Scientist: The target is a KfrA N-terminal DNA-binding domain-containing protein from Gammaproteobacteria.

Target sequence: MAFVTDNKETILAIIDGWSGKLTYDLLSERLQSELGLKRPPSRHTYTKHDEIKHAFDLKKEELRSKKSAAIEEAKSLFDSSDKLSQLLENLDNDDATIAELIKRVEKLENENERLTSENNRLSTHNDMLLERFARWQHNLQKMDGVDLNKLATTIDSGLPAKNRD

Starting minibinder: SREELRRSLIRGVQLLKENKRRLAASDDKDAELDAFIARVADETDSPNLIVLLVQLGMELKEEAQ

Predicted complex (target, then binder):
Amino acid sequence: MAFVTDNKETILAIIDGWSGKLTYDLLSERLQSELGLKRPPSRHTYTKHDEIKHAFDLKKEELRSKKSAAIEEAKSLFDSSDKLSQLLENLDNDDATIAELIKRVEKLENENERLTSENNRLSTHNDMLLERFARWQHNLQKMDGVDLNKLATTIDSGLPAKNRD
Amino acid sequence: SREELRRSLIRGVQLLKENKRRLAASDDKDAELDAFIARVADETDSPNLIVLLVQLGMELKEEAQ
Repeated sequence: MAFVTDNKETILAIIDGWSGKLTYDLLSERLQSELGLKRPPSRHTYTKHDEIKHAFDLKKEELRSKKSAAIEEAKSLFDSSDKLSQLLENLDNDDATIAELIKRVEKLENENERLTSENNRLSTHNDMLLERFARWQHNLQKMDGVDLNKLATTIDSGLPAKNRD
Repeated sequence: SREELRRSLIRGVQLLKENKRRLAASDDKDAELDAFIARVADETDSPNLIVLLVQLGMELKEEAQ
């Protein structure tokens, strides 16, 4: 069956972006929906192709690692002085209790999104600085009369910063 | 979705209430916490919900000691 060969990139993209529980049955239901198939592909369709099986297995382990990391994060962030259990002493399964817990989960989601965005911005900025240093190092190696050993030493502060571009 | 989160939280609260009851009856509270964590991991794939529920379960264990 040429189905996997014809749709390989789509299958890999769906696996790569997967969140939640990952099984071949769920993957097949997602592919059926996205491609308009009359029936979902069988599990055998994927496991015969090494690249797809490998991507599936890696993603499944990544998702399991995220669960383990969340458990370890909860244990490491536990602070007995901030007693969250007061929610349970004054709460039951009513709508107000669940609404408060939803609010707390949404707050955690927003903070995680903010921290991820800041981390990406800082990582991008760091890469740009490293690229700049690599360019300067290359150019300095091509210039006559430059003593690279002195470059790491303190330079007279009388030089304007803009002349160093 | 928000409705899926709501259903998961309802189940999470039920797990917490059962964990509180089991902690009160158990001599091995560390084993009960580990069992509770395993049940939470079975109920949800949401990292933020896991963090919240596990922290509440740890607080309940501390109060039971």

All structures here are computed, and each mutation's effect is inferred from those predictions rather than measured.

What does S to N at binder position 46 do?

Colleague: It is predicted to improve binding greatly, and this design becomes the running best. In this loop, serine has no steady partner, while asparagine just grazes target E109. Binder I50 also gains contact with target I71, and binder E59 with target L84. The loop may seat the adjoining helix 3 better, since the direct contact hardly explains so large an effect.

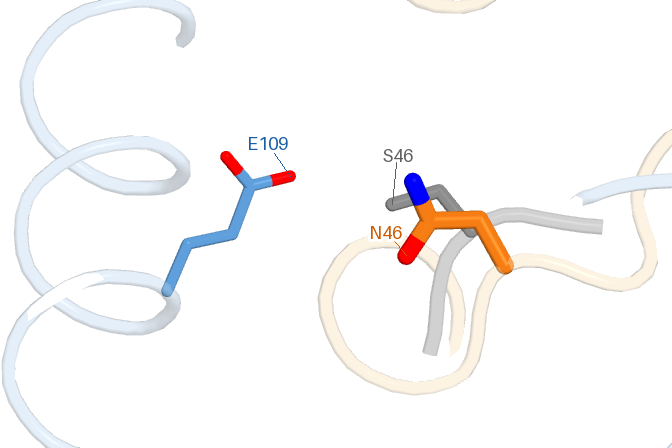
S to N at position 46 beside target E109, with the old side chain gray, the new one orange and target residues blue. Each close-up shows one of several predicted models, with close polar atoms joined by dashes; the text goes by what most predictions agree on, which may be fewer bonds.

Scientist: Keeping N46, what about N to Y at position 48, L to Q at 52 and M to R at 58, all in helix 3?

Colleague: Together they are predicted to impair binding. Y48 keeps the hydrogen bond to target N112, but Q52 leaves target L101 and R58 leaves target F78, each forming hydrogen bonds instead. Losing nonpolar packing may be the cost, though no single mutation can be blamed.

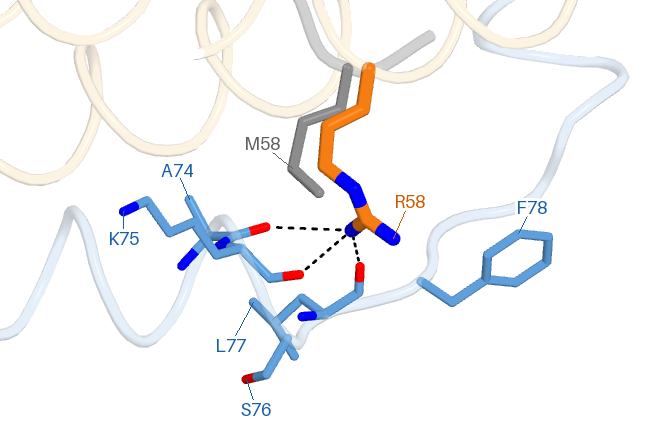
M to R at position 58, with target A74, K75, L77 and F78.

Scientist: And L to R at position 5, in helix 1?

Colleague: Predicted binding is about the same, so leucine stays. Arginine still lies against target V105 and adds salt bridges to E106 and E109, which may only repay the cost of pulling those charges from water.

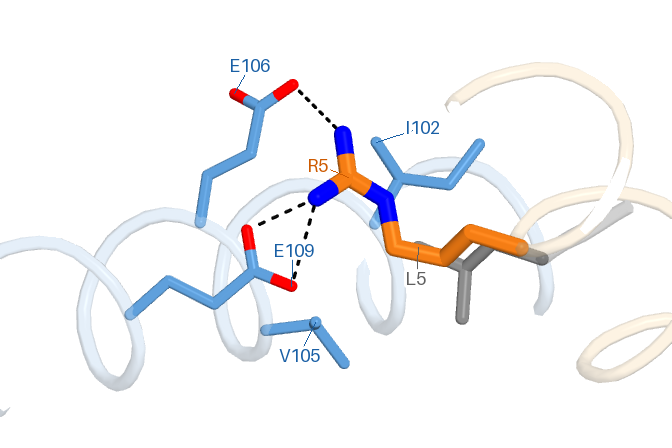
L to R at position 5, with target V105, E106 and E109.

Scientist: What about D to Q at position 45, M to V at 58 and E to L at 62?

Colleague: This design is expected to impair binding. In the loop, D45 forms a salt bridge with target K67 and a hydrogen bond to the target's K21 backbone; glutamine loses both. In helix 3, V58 no longer reaches target F78, although L62 does. Either loss could matter.

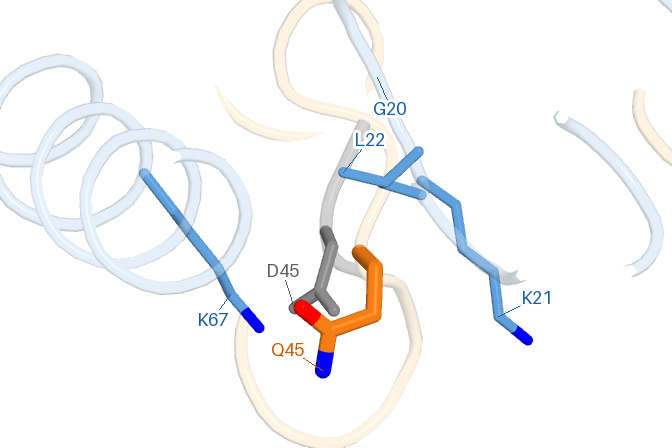
D to Q at position 45, with target G20, K21 and K67.

Scientist: And D to G at position 45 alone?

Colleague: That is also predicted to impair binding. Glycine only brushes target G20 and K67, without the salt bridge or hydrogen bond, suggesting that aspartate's carboxylate anchors this loop.

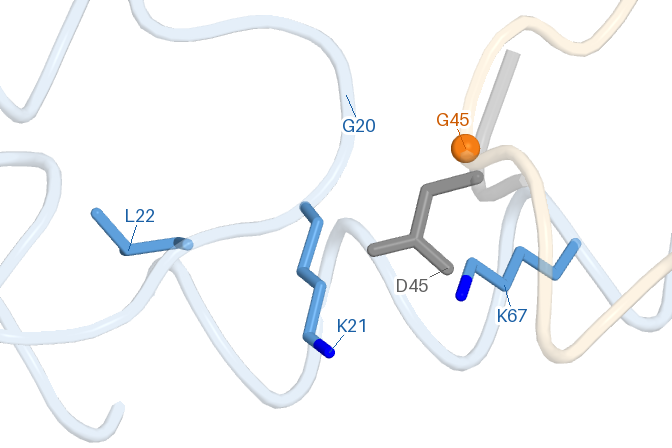
D to G at position 45, with target G20, K21 and K67.

Scientist: How about N to D at position 48, M to L at 58 and E to Q at 59?

Colleague: Modelled binding hardly moves, and the running best stands. D48 keeps the hydrogen bond to target N112, though near the like charge of E109. L58 preserves methionine's packing against target K75 and F78, and Q59 retains the hydrogen bond to target S80.

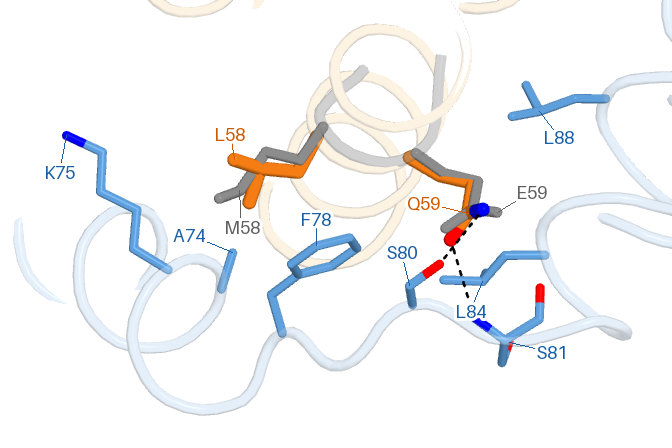
E to Q at position 59 and M to L at 58, with target K75, F78, S80 and L84.

Scientist: What about L to A at position 9, P to L at 47 and M to L at 58?

Colleague: These are predicted to improve binding, and all three join the running best. In helix 1, A9 keeps target I102 but loses L101, while binder V13 gains target T97 and I98. At the start of helix 3, L47 rests against target K66 and K67, where proline made only glancing contacts. Position 58 keeps its partners. The credit belongs to the combination.

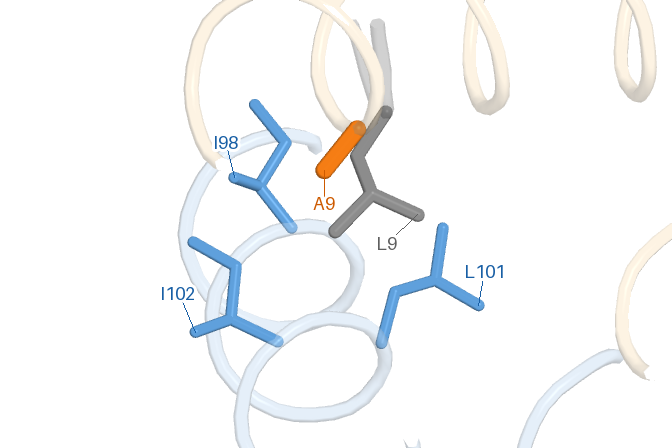
L to A at position 9, with target I98, L101 and I102.

Scientist: From there, what does I to Q at position 50 do?

Colleague: It is predicted to impair binding severely. Isoleucine in helix 3 packs against target K67, whereas glutamine finds no stable partner. The backbone hydrogen bonds from binder A41 and T44 to that lysine also vanish, so I50 may hold this region in place.

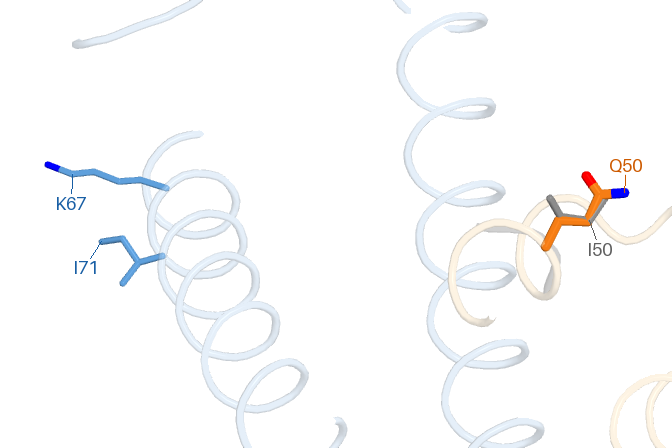
I to Q at position 50, with target K67 and I71.

Scientist: And I to K at position 10?

Colleague: No real change in binding is predicted, so I10 stays. Both residues touch target I98 from helix 1, with lysine's hydrocarbon stem probably standing in for isoleucine.

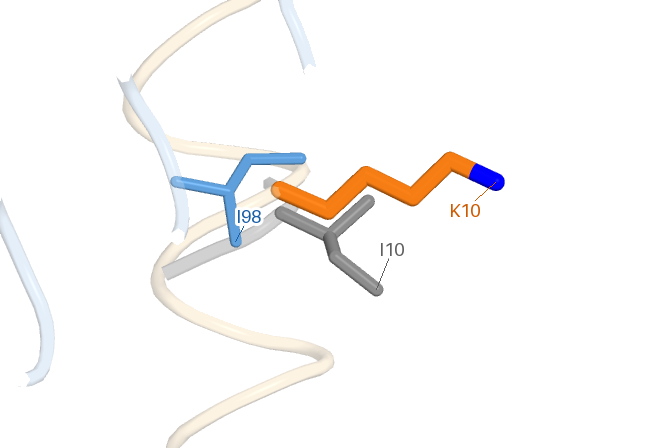
I to K at position 10, with target I98.

Scientist: What about R to D at position 2?

Colleague: Computed binding stays level, and R2 remains. A salt bridge with target E106 gives way to two neighboring negative charges, perhaps tolerated because water screens them at this end of helix 1.

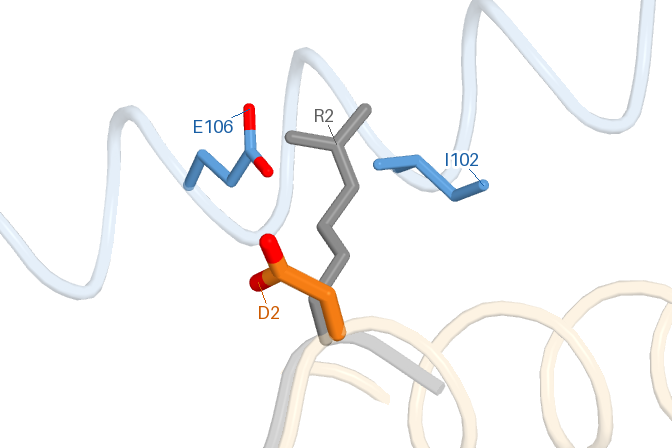
R to D at position 2, with target I102 and E106.

Scientist: And V to H at position 54?

Colleague: The prediction is impaired binding. Valine in helix 3 fits against the small target A74, while histidine moves to K75, and binder I37 loses target I71. The ring may be too bulky here.

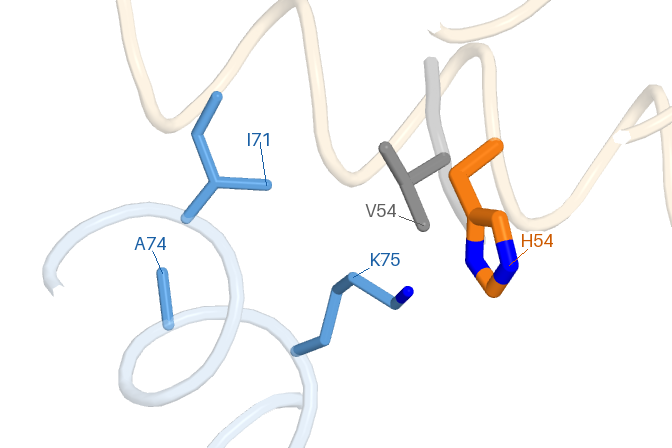
V to H at position 54, with target I71, A74 and K75.

Scientist: Next door, what does Q to Y at position 55 do?

Colleague: It is expected to impair binding sharply. Glutamine hydrogen-bonds to the target's A74 backbone while touching F78 and L84. Tyrosine bonds to the target's D82 backbone instead, and binder E59 loses its hydrogen bond to target S80. Despite ample packing, the ring seems to disrupt a specific polar arrangement.

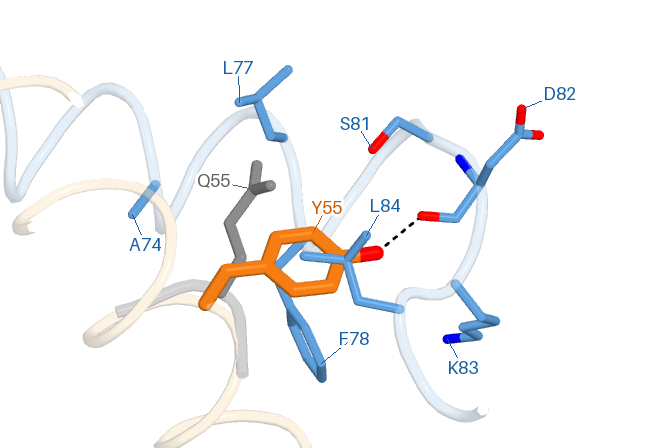
Q to Y at position 55, with target A74, F78, D82 and L84.

Scientist: How does N to H at position 48 fare?

Colleague: Predicted binding is essentially unchanged, so N48 stays. Histidine keeps target L108 and adds E109 but drops the hydrogen bond to N112, which suggests that bond is replaceable.

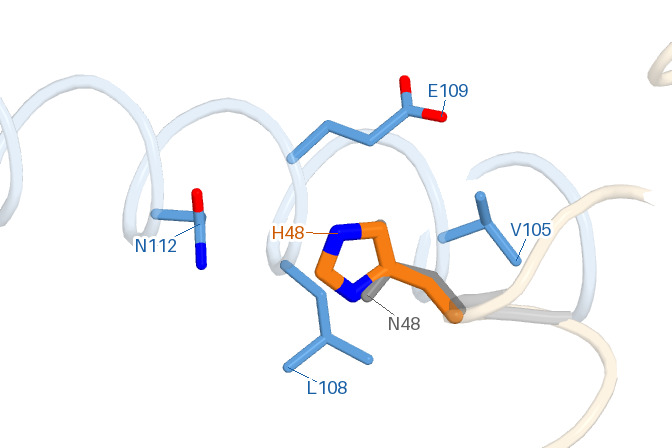
N to H at position 48, with target L108, E109 and N112.

Scientist: What about A to E at position 41, L to P at 47 and V to K at 51?

Colleague: The set is predicted to impair binding. E41 in helix 2 adds packing against target K67 and I71, and K51 in helix 3 pairs with target E73. However, P47 loses target K67, and binder T44 and D45 lose hydrogen bonds to the target. Disturbing that loop may outweigh the gains.

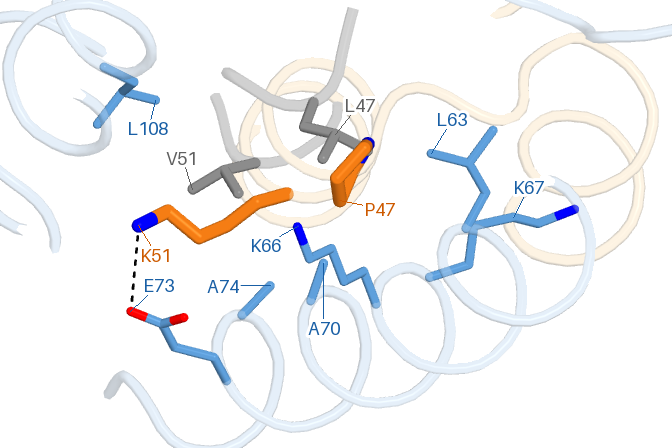
L to P at position 47 and V to K at 51, with target K66, K67 and E73.

Scientist: And L to E at position 16, N to H at 48 and E to Q at 63?

Colleague: They leave modelled binding much as it was, and none is kept. E16 in helix 1 still touches target L91, and H48 behaves as before. Near the end of helix 3, Q63 gives up an apparently dispensable hydrogen bond to target S85.

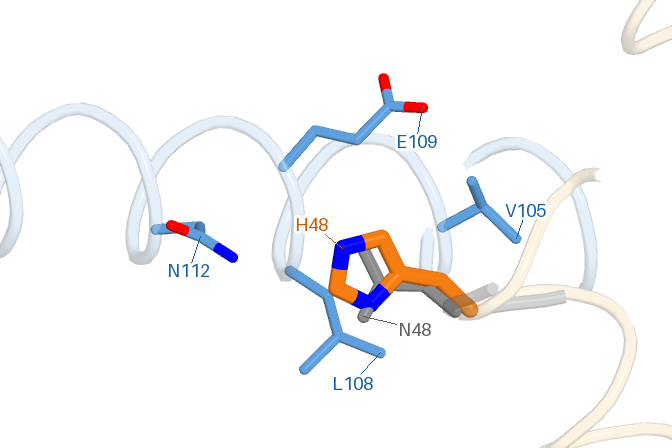
N to H at position 48, with target V105, L108, E109 and N112.

Scientist: What about R to D at position 6, N to M at 46 and V to A at 54?

Colleague: These are predicted to impair binding drastically. Beforehand, R6 touches target I102, N46 hydrogen-bonds to target E109 and V54 meets target A74. The variant cannot be placed reliably on the target, so there are no new contacts to explain the result.

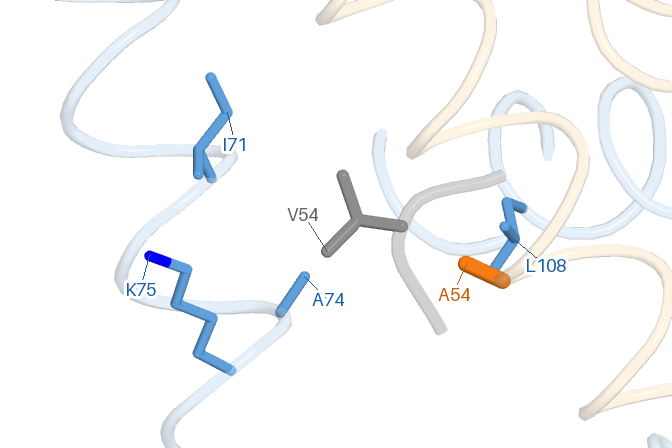
V to A at position 54, overlaid on the earlier design's pose, with target I71, A74 and K75.

Scientist: And L to Q at position 47?

Colleague: Impaired binding is predicted. Glutamine keeps target K66 but trades K67 for A70. Proline also misses that lysine, so leucine may suit this site by covering the nonpolar stems of both target lysines.

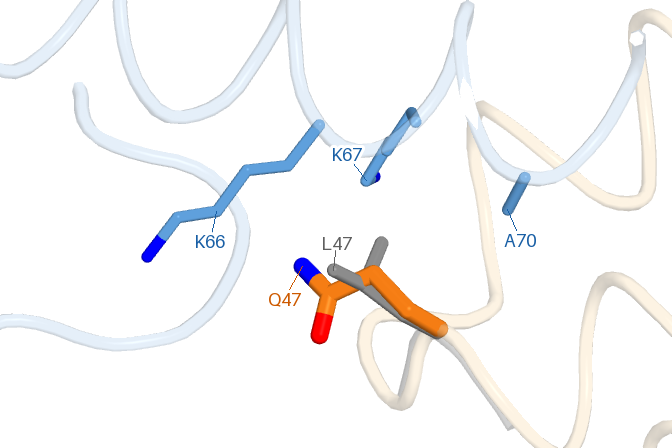
L to Q at position 47, with target K66, K67 and A70.

Scientist: What does V to K at position 51 do alone?

Colleague: It makes little difference to predicted binding, and V51 stays. Lysine retains target A70 and A74 and adds a salt bridge to E73. The earlier setback involving K51 therefore probably arises from its companion mutations or their combination.

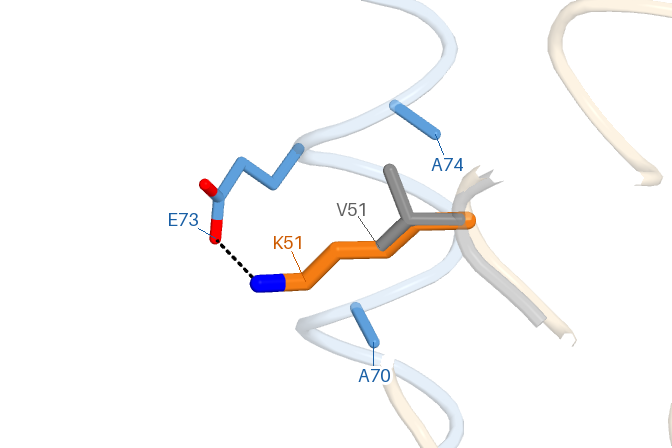
V to K at position 51, with target A70, E73 and A74.

Scientist: And A to V at position 9?

Colleague: Binding is predicted to hold steady, so alanine remains. Valine reaches target I98 and L101 as well as I102, but binder V13 loses target I98, possibly offsetting the gain.

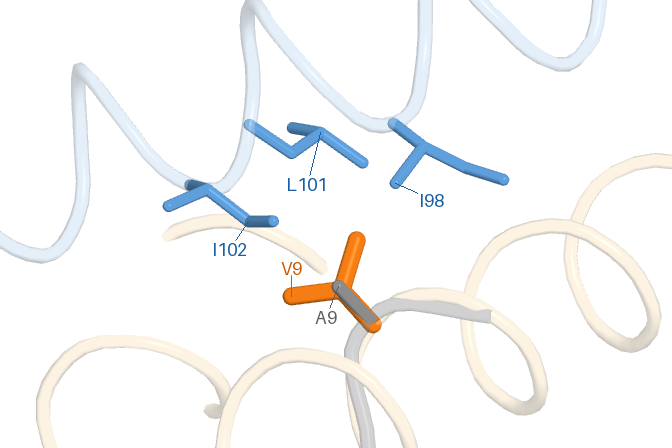
A to V at position 9, with target I98, L101 and I102.

Scientist: Which design is best overall?

Colleague: The one combining L to A at position 9, S to N at 46, P to L at 47 and M to L at 58, which is predicted to improve binding greatly over the start.

Its sequence: SREELRRSAIRGVQLLKENKRRLAASDDKDAELDAFIARVADETDNLNLIVLLVQLGLELKEEAQ

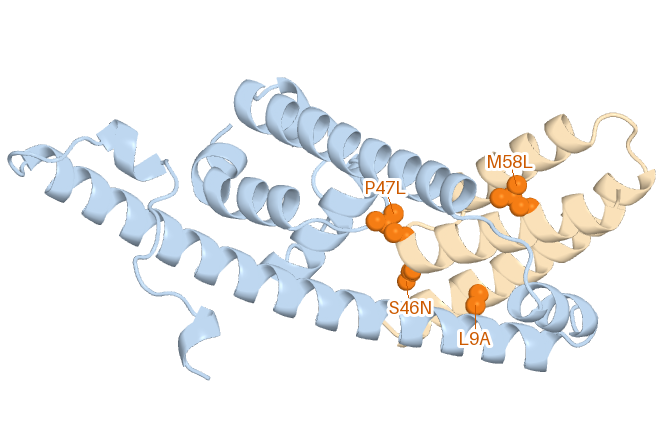
The final complex, with the target pale blue, the binder pale orange and side chains that differ from the start as orange spheres.

Scientist: What does this target want from a binder?

Colleague: The predictions favor surrounding target K67 with aspartate at binder position 45 and nonpolar side chains at 47 and 50, alongside asparagine at 46 facing target E109. Along helix 3, they favor compact valine at 54 and hydrogen-bonding glutamine at 55 against target A74, with leucine or methionine at 58 against target F78. Binder L52, L56 and L60 cover further target leucines, though none is varied alone.

Helix 1 lies along target I98, I102 and V105 and accepts varied side chains, as does binder position 48. Extra salt bridges from binder positions 5 and 51 bring no predicted benefit. The changes to avoid are removing the carboxylate at 45, putting glutamine at 47 or 50, and placing bulky rings at 54 or 55.